# Side-chain requirements for a nanobody against a winged helix-turn-helix domain

A site that mixes greasy and charged side chains asks a binder to bury the former without stranding the latter away from water or a hydrogen-bonding partner. The target, a winged helix-turn-helix domain-containing protein from Oscillospiraceae, posed this problem across a helical face and neighboring loops. All structures and binding outcomes described here were calculated, and none was measured.

Target sequence: MNERETQKKIILEHLTAGEKLTPADAFRLTGSTRLSARIYDLRRDGYVINTEMITVRNRFGRTATVAQYSMEANSIEQVQ

Starting nanobody: QVQLVESGGGSVQAGGSLRLSCAASGVTYERLPMGWFRQAPGKQREFVAAITWSTGSTYYADSVKGRFTITRDNAKNTMYLQMDSLKPEDTAVYYCNAVFLSSSGRLLEYWGQGTQVTVSS

Residues are numbered sequentially along each chain, without an antibody numbering scheme. In the starting model, the binder's CDR1 and CDR2 loops gathered around target Glu13 and His14. CDR3 laid Leu107 against target Leu12, Tyr47, Met71 and Ile76, and paired its backbone with that of target Glu77 and Val79. Every substitution was made in the binder, and each mutant was compared with the template, meaning the best design up to that point.

## 1. S57T

S57T left predicted binding essentially unchanged. In CDR2, Ser57 had only grazed target His14 and Leu29, whereas threonine hydrogen-bonded to His14. This exchange of small hydroxyl-bearing residues brought no evident benefit, and the template was kept.

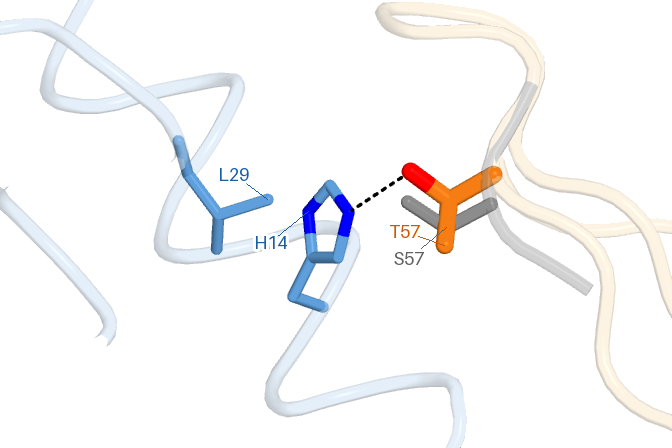
S57T beside target His14 and Leu29, with the old side chain gray, the new one orange and target residues blue, as in all close-ups. These views use one predicted model apiece and draw its polar contacts as dashes; the text goes by what most predictions agree on, which may be fewer bonds.

## 2. S54T

The CDR2 mutant S54T was predicted to bind about as tightly as the template. Threonine preserved serine's backbone and side-chain hydrogen bonds to target Glu13 and added packing on Ile10, as did binder Thr55. Elsewhere, target Gln78 lost binder Glu109 and met Trp111 instead. The substitution was not retained.

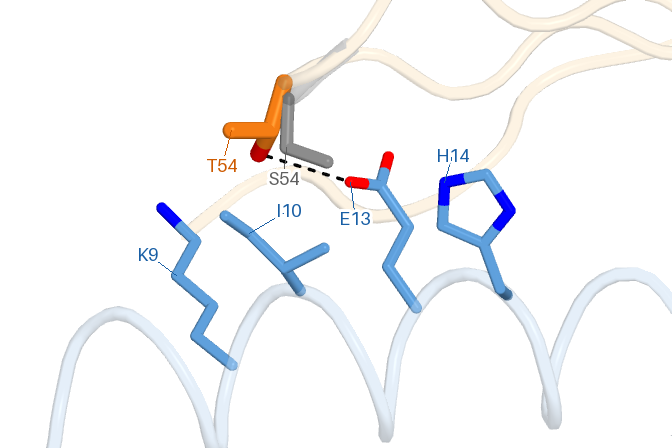
S54T with target Lys9, Ile10, Glu13 and His14.

## 3. E30D/S54T

E30D/S54T also made no appreciable difference to predicted binding. In CDR1, the shorter aspartate kept glutamate's packing and salt bridge with target Lys9, while Thr54 maintained the hydrogen bonds to target Glu13. Both substitutions conserved the existing chemistry, and neither was adopted.

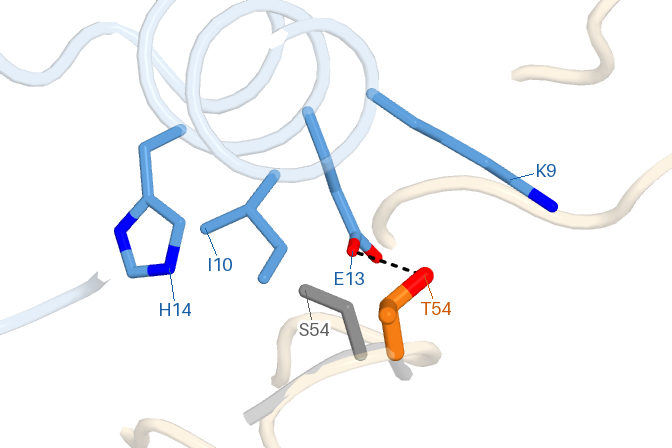
S54T with target Lys9, Ile10, Glu13 and His14.

## 4. T55G/L107W/E109F

T55G/L107W/E109F was predicted to bind far more weakly and was discarded. No reliable pose emerged, so its contacts were unknown. Glycine removed the CDR2 hydroxyl that had bonded to target His14, while bulky aromatics replaced the CDR3 residues lying against target Ile76. Crowding there was plausible, but no single substitution could be blamed.

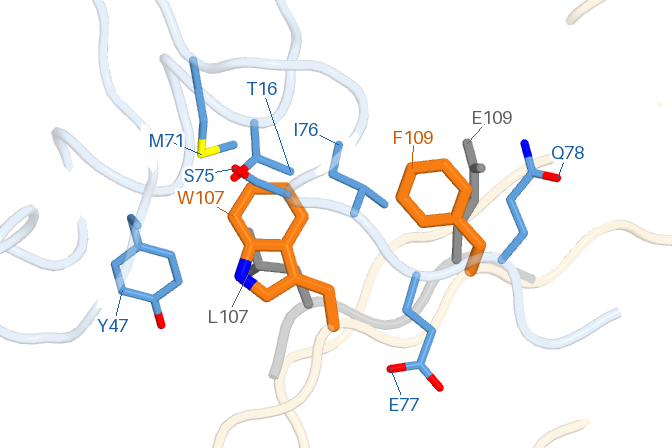
L107W and E109F, laid onto the template's pose, with target Thr16, Tyr47, Met71 and Ser75 to Gln78.

## 5. S57G/R106F/Y110L

Much weaker binding was predicted for S57G/R106F/Y110L, which could not be placed with confidence. Ser57 had been peripheral, but in CDR3 Arg106 had formed a salt bridge with target Glu77 and Tyr110 had covered Val79. The mutant gave up that charge and that ring together, leaving the cause unresolved. The template stood.

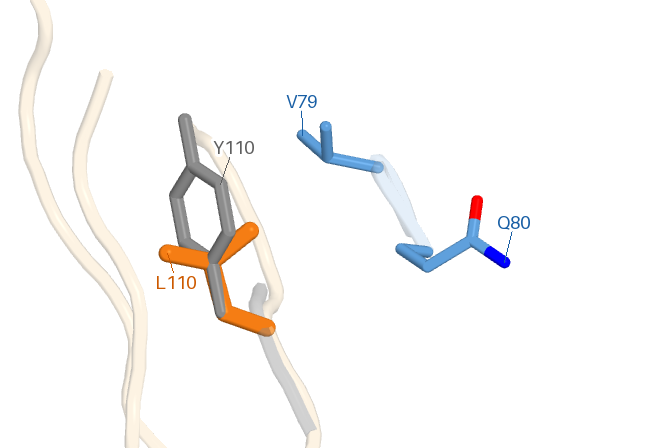
Y110L, laid onto the template's pose, with target Val79 and Gln80.

## 6. W53H/T55F/Y59A

The CDR2 mutant W53H/T55F/Y59A was predicted to bind far more weakly and was rejected. His53 lacked tryptophan's backbone hydrogen bond to target Glu13. Phe55 traded a hydrogen bond to target His14 for packing on Thr6 and Ile10, and Ala59 still touched Glu19 but could not reproduce tyrosine's bonds to it and His14. CDR3 also lost contacts, suggesting that stripping this polar network disturbed the wider interface.

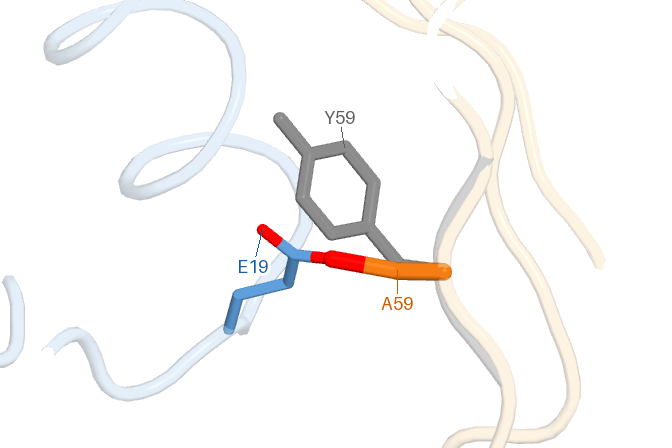
Y59A with target Glu19, the template laid onto the mutant's pose.

## 7. R106S

R106S was predicted to bind more weakly, so arginine stayed. Its salt bridge from CDR3 to target Glu77 gave way to a glancing contact by the short, neutral serine, and Trp111 replaced Glu109 as the binder's contact with target Gln78. The charge pair may have been useful in this particular template, where acidic Glu109 lay nearby.

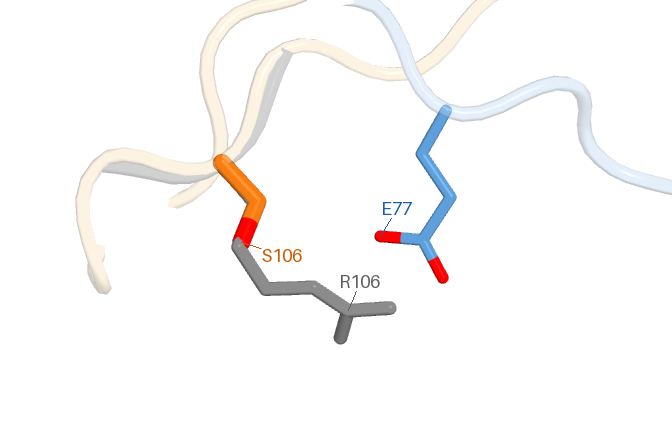
R106S with target Glu77.

## 8. W53K/S54Y/L108R

For W53K/S54Y/L108R, the prediction was weaker binding, and the template was kept. Lys53 retained the backbone bond to target Glu13. Tyr54 spread over target Met1, Lys9, Ile10 and Glu13 but lost serine's side-chain bond to Glu13. In CDR3, Arg108 exchanged leucine's packing on target Glu77 for a salt bridge, while Glu109 left target Ile76. The new contacts apparently failed to repay these losses.

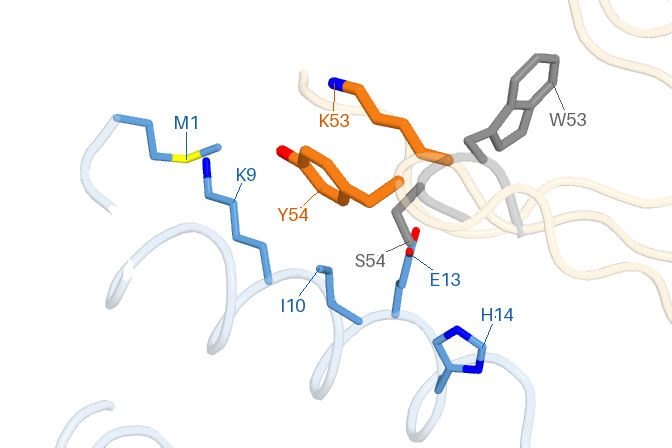
S54Y and W53K with target Met1, Lys9, Ile10, Glu13 and His14.

## 9. L101V/L107W

L101V/L107W was predicted to bind much more weakly, gave no trustworthy pose and was dropped. Both CDR3 leucines had rested on target Leu12. Valine shortened one, and tryptophan enlarged the other where it met target Tyr47, Met71 and Ile76. As in mutant 4, an indole may have been too large here, although it was not tested alone.

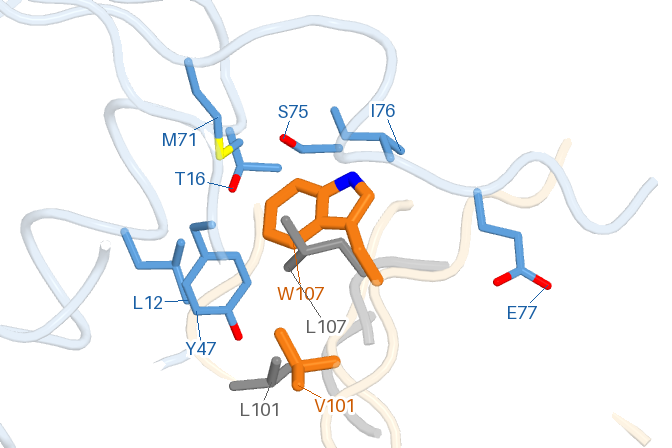
L107W and L101V, laid onto the template's pose, with target Leu12, Thr16, Tyr47, Met71 and Ser75 to Glu77.

## 10. T55E

With T55E, the nanobody was predicted to bind more weakly. Glutamate kept threonine's hydrogen bond to target His14 and packed against it, but brought a negative charge close to target Glu13. Binder Tyr59 also lost its bond to target Glu19. Repulsion between carboxylates was the likeliest explanation, and the substitution was not kept.

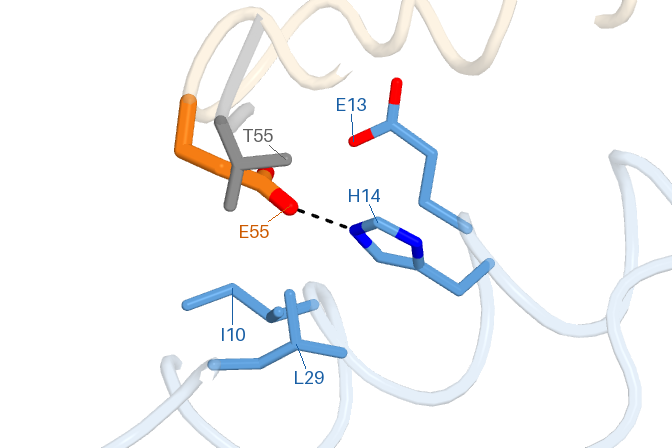
T55E with target Ile10, Glu13, His14 and Leu29.

## 11. L32I/G105M/Y110L

L32I/G105M/Y110L was predicted to bind far more weakly, with no dependable pose, and was set aside. In the template, Leu32 of CDR1 had leaned on target Glu13, the Gly105 backbone had bonded to target Tyr47, and Tyr110 had covered target Val79. Methionine may have restricted a CDR3 conformation open to glycine, but Y110L, shared with mutant 5, was also suspect.

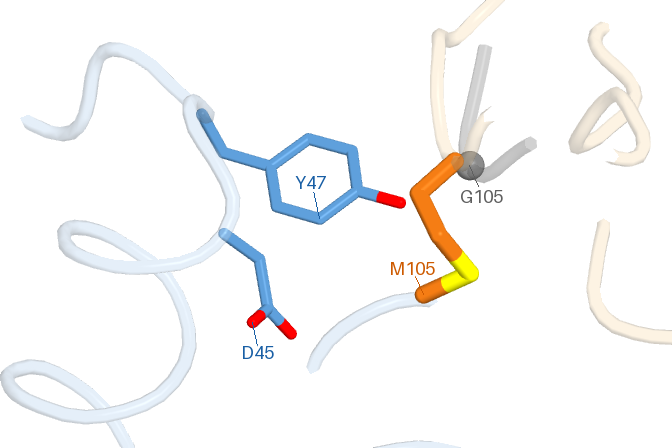
G105M with target Asp45 and Tyr47.

## 12. T52F/L101N/L108V

Far weaker binding was predicted for T52F/L101N/L108V, which was rejected. Phe52 extended threonine's packing on target Glu13 and His14 to Ala17, while binder Thr55 lost its bond to His14 and Tyr59 left target Glu19. Asn101 abandoned target Leu12 to hydrogen-bond with Tyr47, and Val108 kept leucine's partners. The ring may have displaced its CDR2 neighbors, though lost hydrophobic contact in CDR3 could also have contributed.

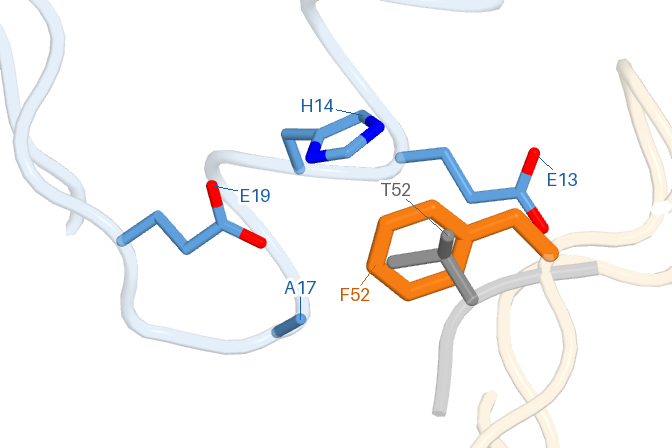
T52F with target Glu13, His14, Ala17 and Glu19.

## 13. T55L/T58A/E109R

T55L/T58A/E109R was predicted to bind more tightly and became the template. Leu55 gave up the hydrogen bond to target His14 and packed on Ile10 and Leu29, a natural match for an aliphatic side chain. Position 58 had no persistent target contact before or after. Arg109 kept glutamate's packing and backbone pairing, while binder Trp111 took over hydrogen bonding to target Gln78.

Better hydrophobic burial and a positive charge near target Glu77 could each have helped, offsetting contacts lost by binder Tyr59, Val99 and Leu101. Their contributions were not separated.

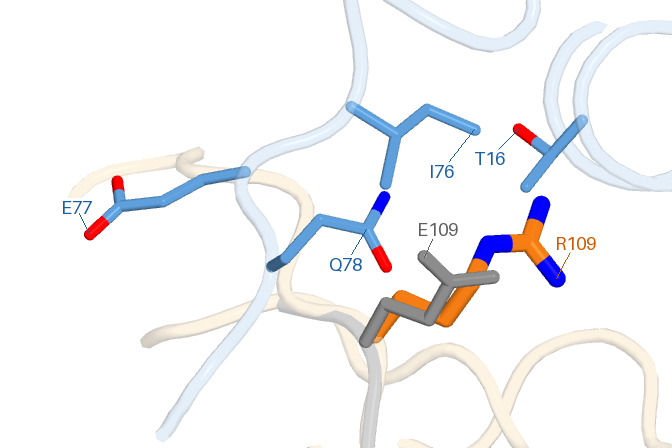
E109R with target Thr16, Ile76, Glu77 and Gln78.

## 14. R109K

R109K was predicted to bind more weakly than the new template, and arginine remained. Lysine preserved the charge, the backbone pairing with target Glu77 and Val79, and the packing on Gln78, but no longer packed on Ile76. Positive charge alone thus seemed insufficient, with arginine's greater reach probably mattering.

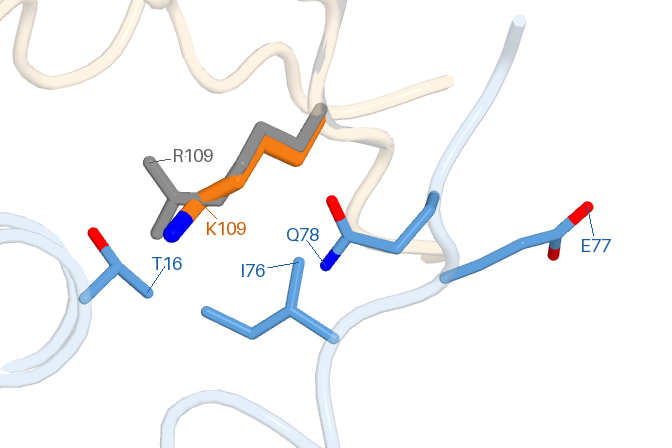
R109K with target Thr16, Ile76, Glu77 and Gln78.

## 15. S54T/S57T

Tighter binding was predicted for S54T/S57T, and both substitutions were carried forward. Thr54 kept the bonds to target Glu13 and added packing on Ile10. Thr57 lost the bond to target His14 that serine made in this template, and merely brushed Leu29. Each substitution had been neutral alone in the starting design, so the gain may have depended on their combination or on the new background, including neighboring Leu55.

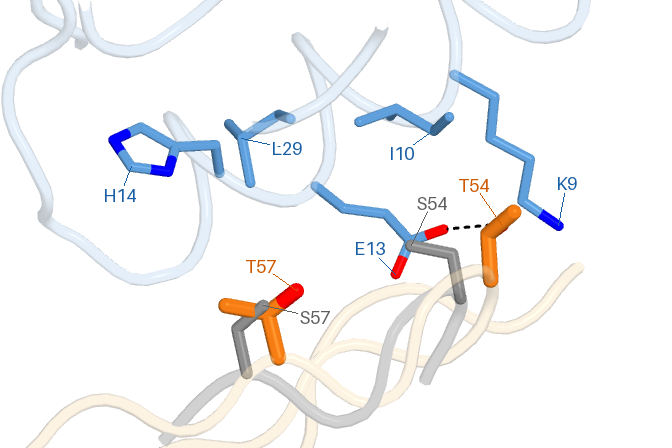
S54T and S57T with target Lys9, Ile10, Glu13, His14 and Leu29.

## 16. Y59P/G105S/L108Q

Y59P/G105S/L108Q was predicted to bind more weakly and was not adopted. Proline still packed on target His14 and Glu19 but lacked tyrosine's hydrogen bond to His14. Ser105 lost glycine's faint contact with target Tyr47, while Gln108 kept leucine's packing and added a bond to target Glu77. Binder Leu55 also left target Leu29, so proline may have distorted CDR2, although its effect was not isolated.

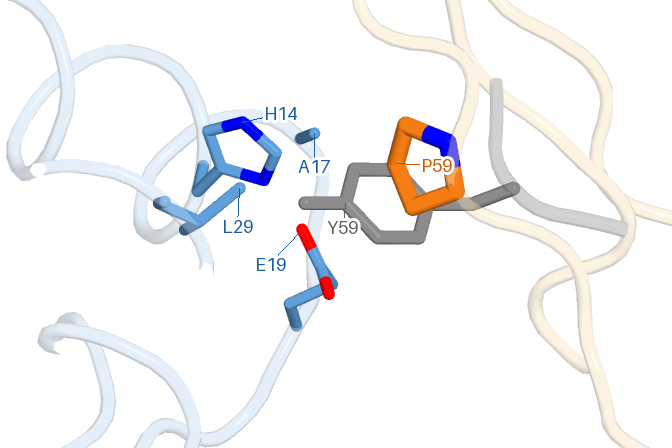
Y59P with target His14, Ala17, Glu19 and Leu29.

## 17. P33N

The CDR1 mutant P33N was predicted to bind more tightly and became the template. Proline had simply packed on target Glu13, Thr16 and Ala17. Asparagine stayed against Ala17 while hydrogen-bonding to Thr16 and the Glu13 backbone, and binder Thr54 gained a bond to target Lys9. The amide probably satisfied polar groups that proline could only cover.

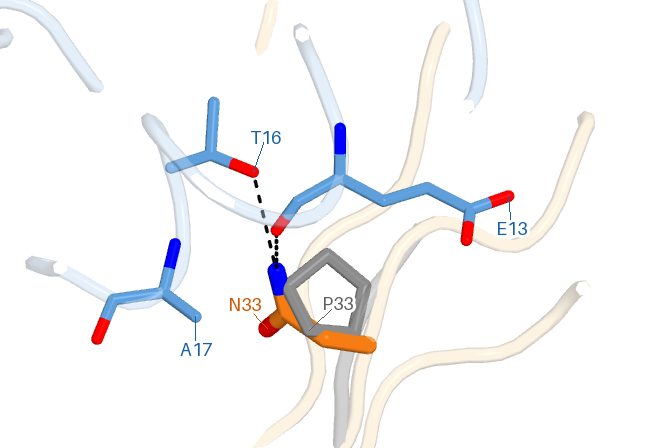
P33N with target Glu13, Thr16 and Ala17.

## 18. L32Y/L108F

L32Y/L108F was predicted to bind more weakly, so both leucines stayed. Tyr32 touched the same target residues as before, Lys9, Leu12 and Glu13, and Phe108 remained on target Glu77 and Val79. The rings found no new partners, and binder Leu107 lost target Met71, hinting that the extra bulk shifted the fit.

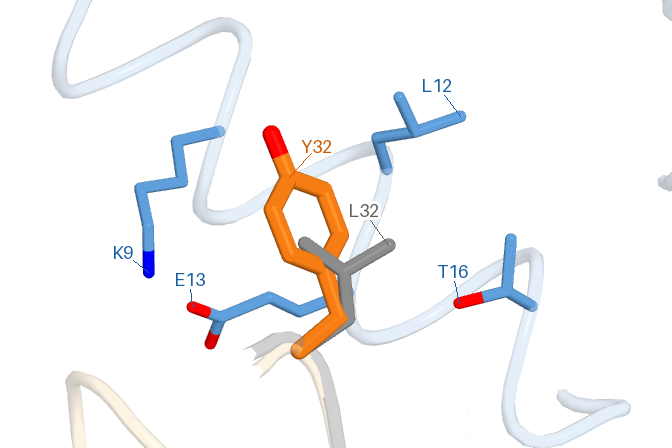
L32Y with target Lys9, Leu12, Glu13 and Thr16.

## 19. R106S

On this template, R106S was predicted to bind about as tightly and was not retained. The salt bridge to target Glu77 again disappeared, with serine making no lasting contact. The contrast with mutant 7 suggested that the bridge's value depended on its surroundings. Nearby Arg109 may have compensated electrostatically, but the contacts did not establish this.

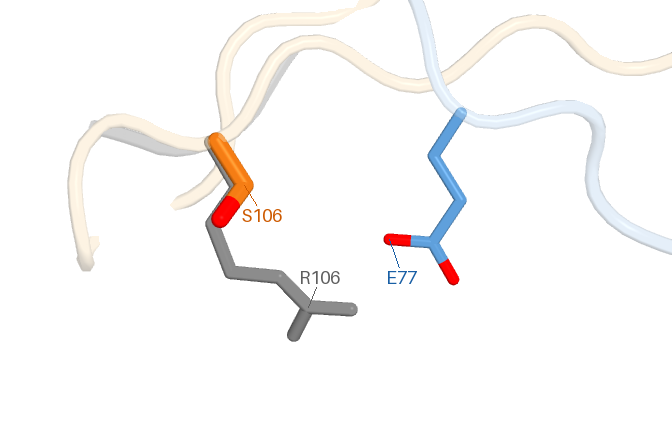
R106S with target Glu77.

## What the predictions favor

The best design was mutant 17, carrying P33N/S54T/T55L/S57T/T58A/E109R. It had a confidently modelled interface and was predicted to bind far more tightly than the starting nanobody.

Final nanobody: QVQLVESGGGSVQAGGSLRLSCAASGVTYERLNMGWFRQAPGKQREFVAAITWTLGTAYYADSVKGRFTITRDNAKNTMYLQMDSLKPEDTAVYYCNAVFLSSSGRLLRYWGQGTQVTVSS

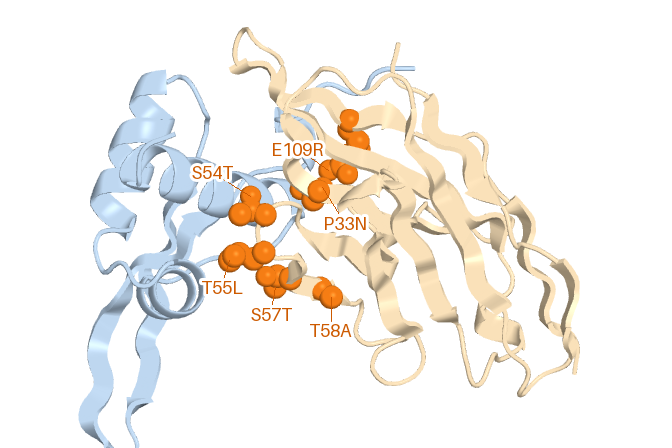
The whole final complex, with the target pale blue, the binder pale orange and side chains that differ from the start as orange spheres.

On the helical face, the predictions favored compact hydrogen-bonding side chains: asparagine at binder position 33 for target Thr16 and the Glu13 backbone, and a small hydroxyl at 54 for Glu13. The best design combined these with Thr52, Thr57 and Tyr59 around target His14, and with Leu55 over the hydrophobic target Ile10 and Leu29. An acid at 55, close to target Glu13, was disfavored.

In CDR3, the favored arrangement kept Leu107 against target Leu12, Tyr47, Met71 and Ile76, with the backbone of binder residues 107 and 109 paired to target Glu77 and Val79. Arginine, which reached target Ile76, was preferred to lysine at 109, whereas the Arg106 salt bridge mattered only in the earlier background.

Mutants that introduced aromatic rings at binder positions 32, 52, 54, 107 or 108, or replaced Leu101, Gly105, Tyr59 or Tyr110, were all predicted to bind more weakly. Each carried several substitutions, so these were tentative warnings. Overall, the predictions favored small polar groups on the helix, aliphatic side chains on the hydrophobic patches and intact backbone pairing, while avoiding like charges and added bulk.